Engineer: The target is an ACB domain-containing protein from Bacteroidota.

Target sequence: MDKKVLHKEFEDAFRRVSNSSQEFPPDVLLQFYALYKQATQKNTFSHNEGEHELVSAFKINALLQVKGMTEDEAMEAYVEAAKKYL

Starting minibinder sequence: PSPETVREFEQATRDLDREVLEYVAAGVTDPAPLEVLYQKGLRLLELAQMVLGPREAYRLLADIDFNN

The two are predicted to dock like this:
Amino acid sequence: MDKKVLHKEFEDAFRRVSNSSQEFPPDVLLQFYALYKQATQKNTFSHNEGEHELVSAFKINALLQVKGMTEDEAMEAYVEAAKKYL
Amino acid sequence: PSPETVREFEQATRDLDREVLEYVAAGVTDPAPLEVLYQKGLRLLELAQMVLGPREAYRLLADIDFNN
């Protein structure tokens, strides 16, 4: 896939997921979160200040599961997940 | 939920939180530990739904901040 097309599709998918009123299954929410962070190079492997231990555990675990992906691989996976769950 | 299920949930939360941070600190990328962490995550999600209820578990995860 052309990188310019992929990045456009990724931005569109993120907008659609973010604006959706759908209640995604919790594991799917974590998947969207982790893929977005990997795709945008914004992943952080630490507790946020004031973050509940439960949320931190889920968040960091999800980030670890996608850590091996490149940015473009994560964008592709995000677009595919959006197609599957929207 | 039973007191035993609540204790299991609380212990699993602490354990997974510790284990993911230990994995990060060790700098290990061996895929075998990642699969174990994944399965523990699935179990913890199940416990969260049992203890908090599916709606509250969803609400906590839906509030994850996608910003830094």

Analyst: Every structure and binding outcome here is a prediction, with no experimental measurement behind it.

Engineer: The first trial changes binder phenylalanine 66 to isoleucine, in helix 3. Briefly, what does that do to binding?

Analyst: It greatly impairs predicted binding. Phe66 rests against target Tyr33 and makes a backbone hydrogen bond to target Lys37. With isoleucine, the binder cannot be placed reliably, so there are no new contacts to compare. A smaller, branched side chain may be a poor substitute for the ring. The starting design remains the reference, the best so far, on which the next mutation is made.

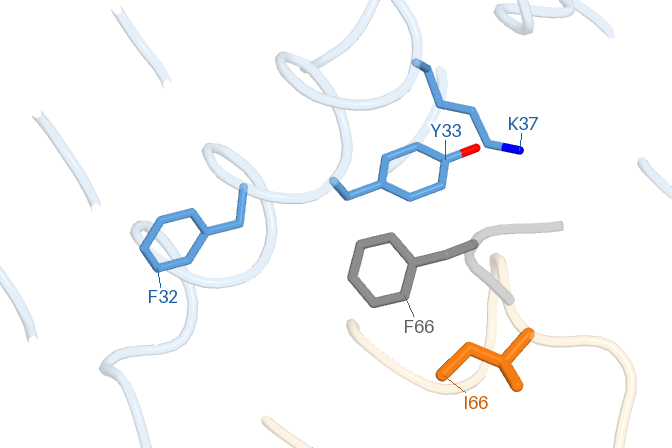
Phenylalanine 66 to isoleucine, laid onto the earlier design's pose, with the old side chain gray, the new one orange, and target Phe32, Tyr33 and Lys37 blue. In every panel, a dashed line is a polar contact in that particular model; a bond that most other predictions lack is treated as absent in the text.

Engineer: Is the binder weaker or stronger with arginine 14 to lysine, in helix 1?

Analyst: Neither, by prediction. Arginine only grazes target Glu53, and lysine does likewise. Both are long and positively charged, which probably makes them interchangeable at so marginal a contact. The reference keeps arginine.

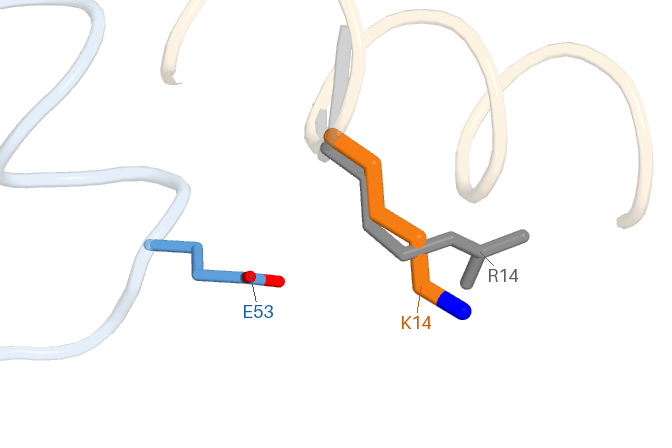
Arginine 14 to lysine, beside target Glu53.

Engineer: How does binding shift, if at all, with leucine 45 to isoleucine in the binder's helix 2?

Analyst: Predicted binding shifts upward, and this variant becomes the reference. Both side chains sit against target Pro26, Asp27 and Phe58, but binder Leu60 now also meets that phenylalanine. Isoleucine keeps the hydrophobic bulk while branching closer to the backbone, which may let helices 2 and 3 settle better around the target's ring.

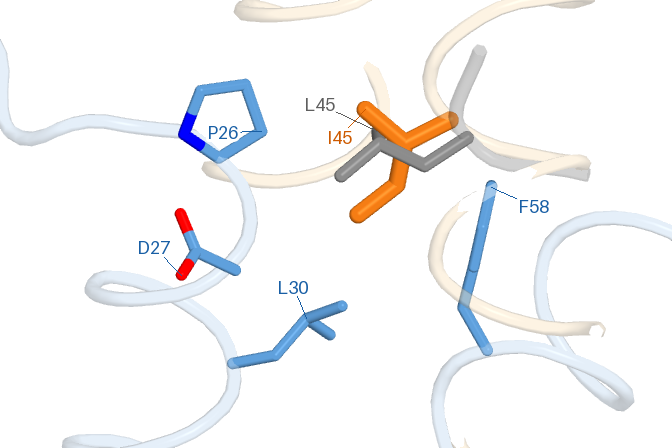
Leucine 45 to isoleucine, with target Pro26, Asp27, Leu30 and Phe58.

Engineer: Evaluate tyrosine 58 to arginine, in helix 3: better binder, worse binder, or equivalent?

Analyst: A far worse binder, as modelled. Tyrosine lies against target Glu23 and Leu29. Arginine keeps both partners and adds a salt bridge to the glutamate, while binder Leu60 loses target Phe58. The charge pair apparently cannot replace what the aromatic ring provides, so tyrosine stays.

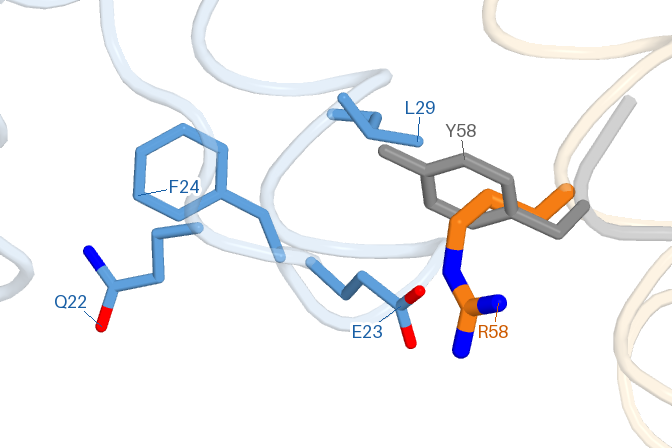
Tyrosine 58 to arginine, with target Gln22, Glu23, Phe24 and Leu29.

Engineer: Estimate whether asparagine 68 to glutamate, at the binder's C-terminus, improves, impairs or maintains binding.

Analyst: It is expected to impair binding severely. Asparagine only brushes target Lys37, and although a negative charge might seem suited to that neighbour, the glutamate variant has no dependable binding position. That light contact does not explain so large a loss.

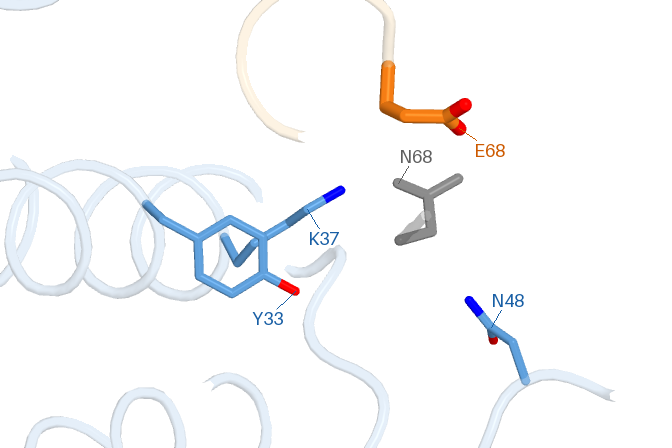
Asparagine 68 to glutamate, laid onto the earlier design's pose, with target Tyr33, Lys37 and Asn48.

Engineer: Is aspartate 17 to tyrosine, in the binder's helix 1, better, worse or the same as the reference?

Analyst: About the same in the predictions. Aspartate hydrogen-bonds to target His47 and Ser56 but sits close to the like charge of target Glu53. Tyrosine gives up those bonds and lies against target Glu53, Ser56 and Ala57. Added packing and relief from repulsion may offset the lost bonds. The mutation is not carried forward.

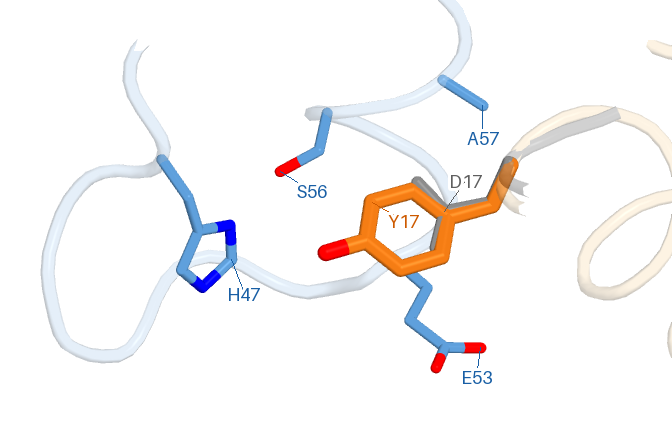
Aspartate 17 to tyrosine, with target His47, Glu53, Ser56 and Ala57.

Engineer: Briefly, what does leucine 52 to tyrosine, at the end of the binder's helix 2, do to binding?

Analyst: It sharply impairs computed binding. Leucine just reaches target Leu54, and tyrosine only skims target His52 and Leu54. Elsewhere, binder Val28 gains target Lys67 and binder Tyr58 hydrogen-bonds to the backbone of target Gln22, but binder Leu60 leaves target Phe58. These scattered changes suggest that the larger ring alters how the binder sits.

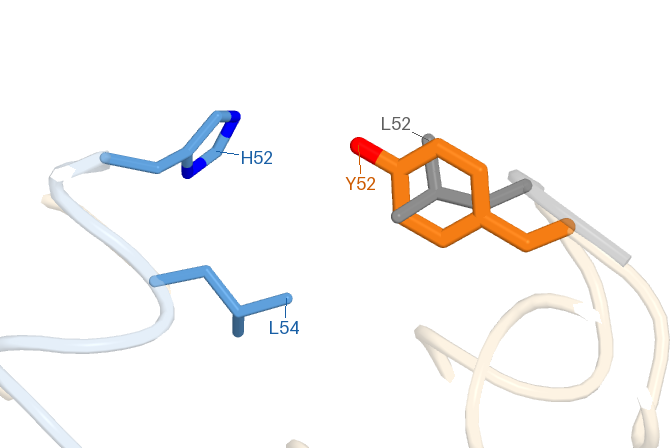
Leucine 52 to tyrosine, near target His52 and Leu54.

Engineer: Weaker or stronger: the binder with alanine 62 to lysine, in helix 3?

Analyst: Much weaker, by prediction. Alanine makes a glancing contact with target Leu29, and the lysine variant yields no trustworthy arrangement of the complex. A long, charged side chain may be hard to accommodate beside that hydrophobic residue.

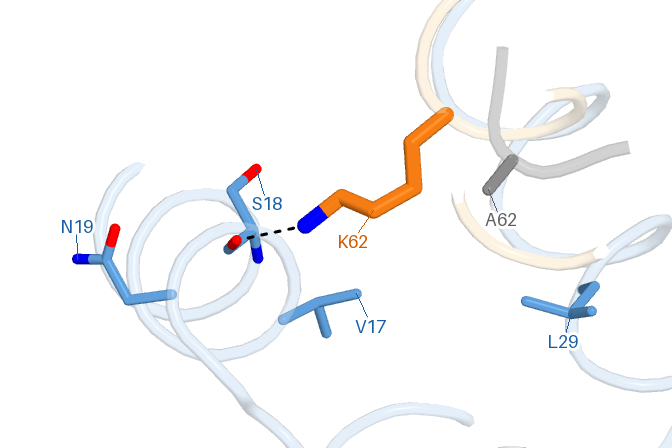
Alanine 62 to lysine, with target Val17, Ser18, Asn19 and Leu29.

Engineer: Does binding shift with valine 20 to isoleucine, in the binder's helix 1?

Analyst: Modelled binding shifts steeply downward. Valine nestles against target Ile60, Asn61 and Leu64, whereas isoleucine trades Leu64 for target Ala57. Binder Phe66 gains target Tyr36, but binder Asp17 loses its hydrogen bond to target Ser56, and binder Leu21 and Leu60 lose target Ile60 and Phe58, respectively. The site seems too snug to take an extra carbon without disturbing other contacts.

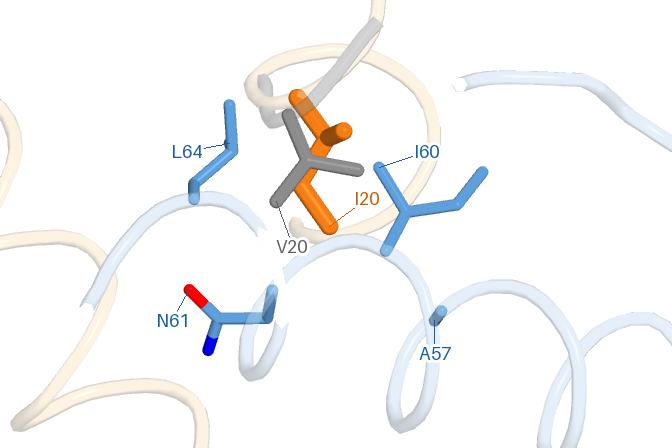
Valine 20 to isoleucine, with target Ala57, Ile60, Asn61 and Leu64.

Engineer: Evaluate leucine 52 to proline, in helix 2: a better, worse or equivalent binder?

Analyst: A much worse binder, as computed. Leucine has only its faint contact with target Leu54, and with proline no reliable complex emerges. Proline lacks the backbone hydrogen used in helical bonding and may distort the helix end. Since tyrosine also fares badly, leucine probably matters here for the binder's own shape.

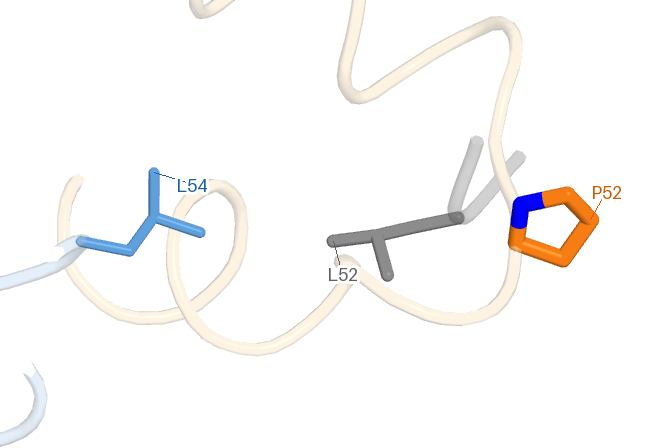
Leucine 52 to proline, laid onto the earlier design's pose, beside target Leu54.

Engineer: Is aspartate 65 to alanine, in the binder's helix 3, likely to improve, impair or maintain binding?

Analyst: It is predicted to improve binding, and Ala65 joins Ile45 in the reference. Aspartate hardly reaches target Tyr33, while alanine settles against target Leu29. Binder Val28 gains target Leu64 and Lys67, and binder Asp17 packs against target His47 while losing its hydrogen bond to target Ser56. A small, helix-favoring methyl group plausibly suits this hydrophobic patch better than a carboxylate, which is costly to remove from water.

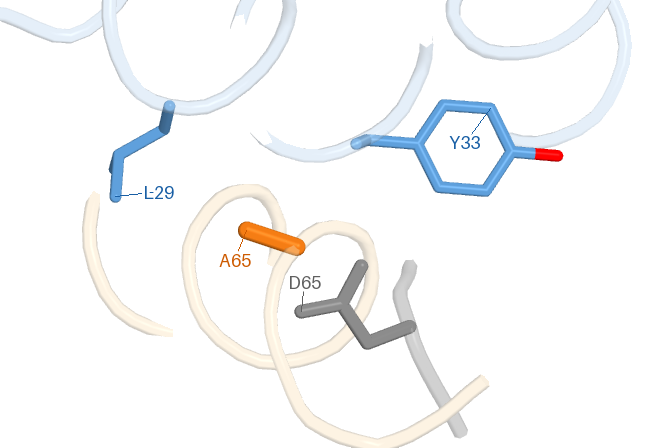
Aspartate 65 to alanine, with the earlier binder laid onto the variant's pose, near target Leu29 and Tyr33.

Engineer: Is leucine 16 to phenylalanine, in the binder's helix 1, better, worse or the same as that reference?

Analyst: Far worse in the predictions. Leucine contacts target Ala57, and phenylalanine extends to target Phe58 and Asn61 as well. However, packing is lost between binder Asp17 and target His47, binder Val20 and target Leu64, and binder Ile45 and target Asp27. The ring may act as a wedge, touching more locally while loosening its surroundings.

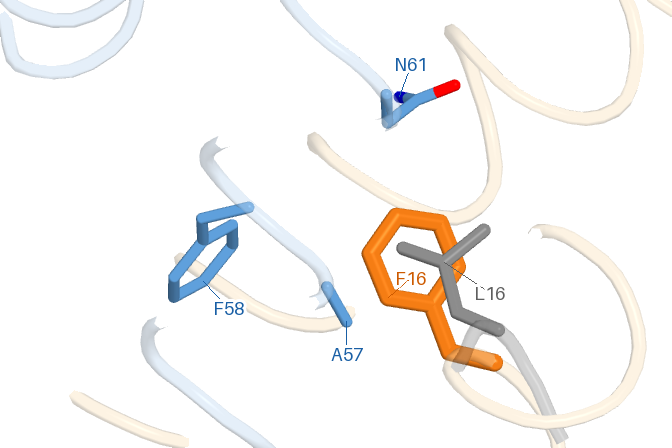
Leucine 16 to phenylalanine, with target Ala57, Phe58 and Asn61.

Engineer: Briefly, how does leucine 61 to tryptophan, in the binder's helix 3, affect binding?

Analyst: It heavily impairs predicted binding. Leucine fits among target Pro26, Leu29, Leu30 and Phe58, and tryptophan exchanges Leu30 for target Leu54. Binder Asp17, Val28 and Leu60 also lose their packing against target His47, Leu64 and Val55, respectively. This hydrophobic pocket appears too small for a double ring.

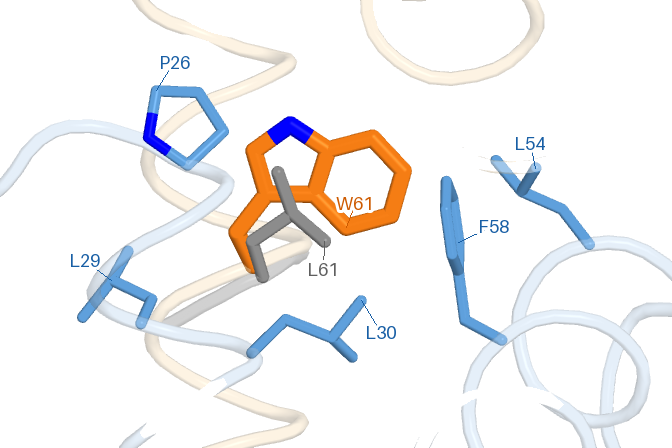
Leucine 61 to tryptophan, with target Pro26, Leu29, Leu30, Leu54 and Phe58.

Engineer: Is the binder weaker or stronger with aspartate 17 to lysine, in helix 1?

Analyst: Neither, as modelled, so aspartate stays. Lysine removes both the hydrogen bond to target His47 and the repulsion with target Glu53, and lies along target His47, Ser56, Ala57 and Ile60. Binder Leu16 switches from target Ala57 to Asn61, while binder Val24 and Val28 lose target Leu64. With aspartate, tyrosine and lysine all comparable, this position seems to need no particular charge.

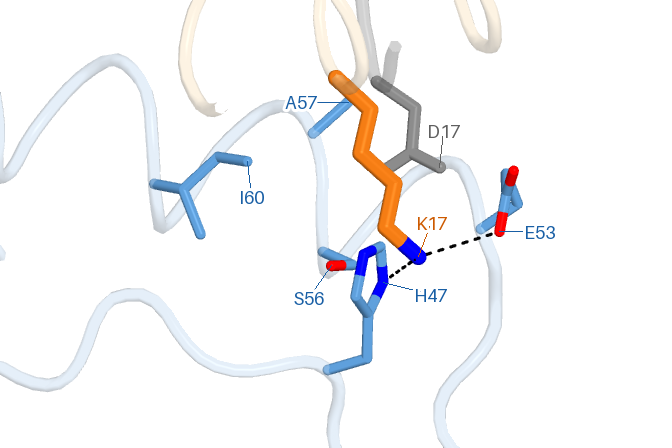
Aspartate 17 to lysine, with target His47, Glu53, Ser56, Ala57 and Ile60.

Engineer: How does binding shift, if at all, with threonine 13 to leucine in the binder's helix 1?

Analyst: There is no appreciable computed shift. Both side chains contact target Glu53 and Leu54. With leucine, binder Leu16 loses target Ala57 and binder Asp17 stops packing against target His47, which may cancel any benefit of a more hydrophobic side chain. The reference keeps threonine.

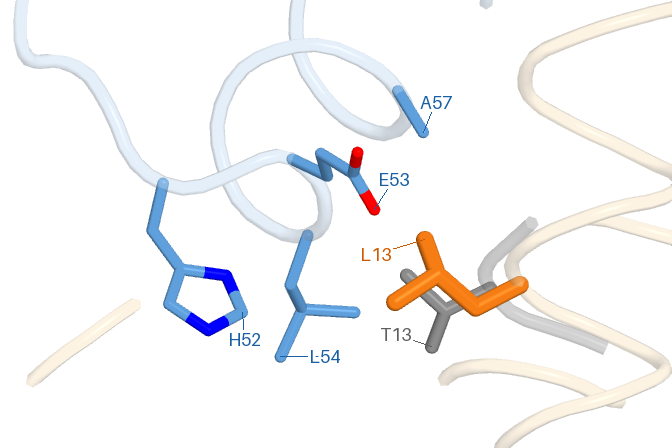
Threonine 13 to leucine, with target His52, Glu53, Leu54 and Ala57.

Engineer: Evaluate glycine 41 to methionine, in helix 2: better binder, worse binder, or equivalent?

Analyst: Equivalent, by prediction, so glycine remains. It scarcely meets target Phe58 and Asn61, whereas methionine packs against both and reaches target Leu30. There appears to be room for a flexible side chain, but the contacts do not explain why filling it brings no gain.

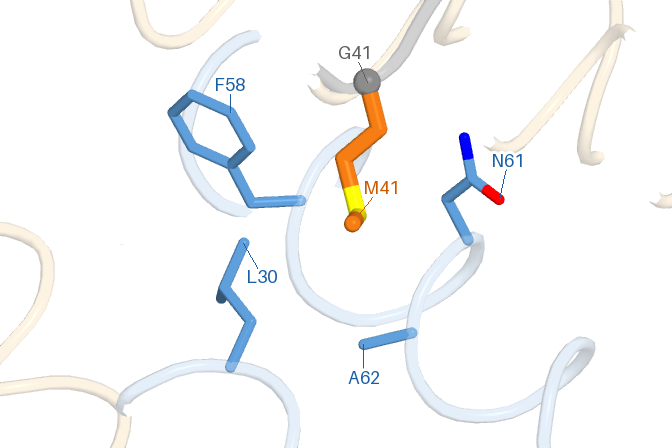
Glycine 41 to methionine, with target Leu30, Phe58, Asn61 and Ala62.

Engineer: Estimate whether leucine 60 to methionine, in the binder's helix 3, improves, impairs or maintains binding.

Analyst: It is expected to maintain binding. Methionine keeps leucine's contacts with target Val55 and Phe58 and adds target Leu54. Binder Phe66 gains target Phe32, while binder Ile64 loses target Leu30. These similarly sized hydrophobic residues seem to do the same job, and the reference is unchanged.

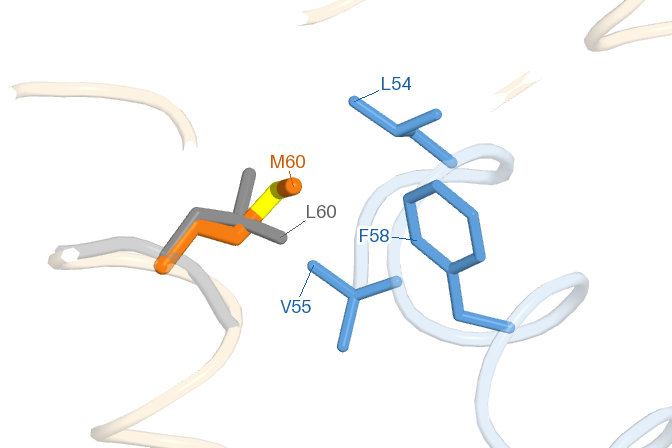
Leucine 60 to methionine, with target Leu54, Val55 and Phe58.

Engineer: Which design is best overall?

Analyst: The one carrying leucine 45 to isoleucine and aspartate 65 to alanine. It is predicted to bind far better than the start, with a confidently modelled interface.

Final sequence: PSPETVREFEQATRDLDREVLEYVAAGVTDPAPLEVLYQKGLRLIELAQMVLGPREAYRLLADIAFNN

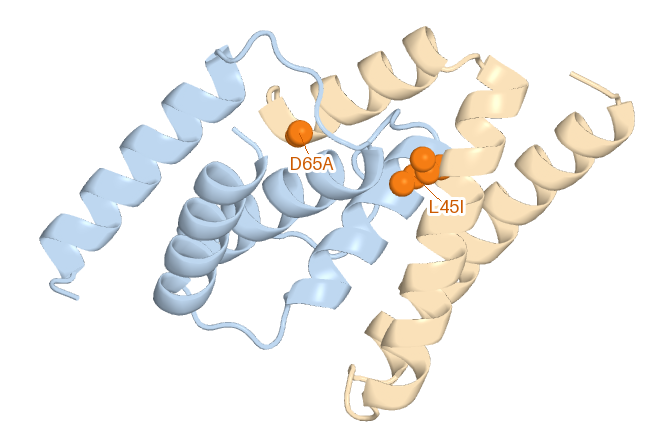
The whole final complex, with the target pale blue, the binder pale orange, and the changed side chains, Ile45 and Ala65, as orange spheres.

Engineer: What does this target want from a binder?

Analyst: The predictions favor closely fitted hydrophobic side chains of moderate size. Binder Leu44, Ile45, Leu60, Leu61 and Ile64 surround target Phe58, while binder Leu16, Val20, Leu21 and Val24 cover the target surface formed by Ala57, Ile60 and Leu64. Beside target Leu29, they favor alanine at binder positions 62 and 65 and aromatic rings at 58 and 66. In the final model, binder Tyr58 hydrogen-bonds to the backbone of target Phe24, and binder Phe66 now sits against target Val17, Ser18, Phe24 and Leu29. Binder Asn68, which ends up hydrogen-bonded to target Lys37 and Lys59, is worth keeping, as is binder Leu52 despite its slight contact.

Binder positions 13, 14, 17, 41 and 60 tolerate the mutations tried. The predictions disfavor extra bulk at binder positions 16, 20 and 61, tyrosine or proline at 52, isoleucine at 66, and the charged residues tried at 58, 62, 65 and 68. Above all, they favor side chains that fit their own site without loosening the packing around them.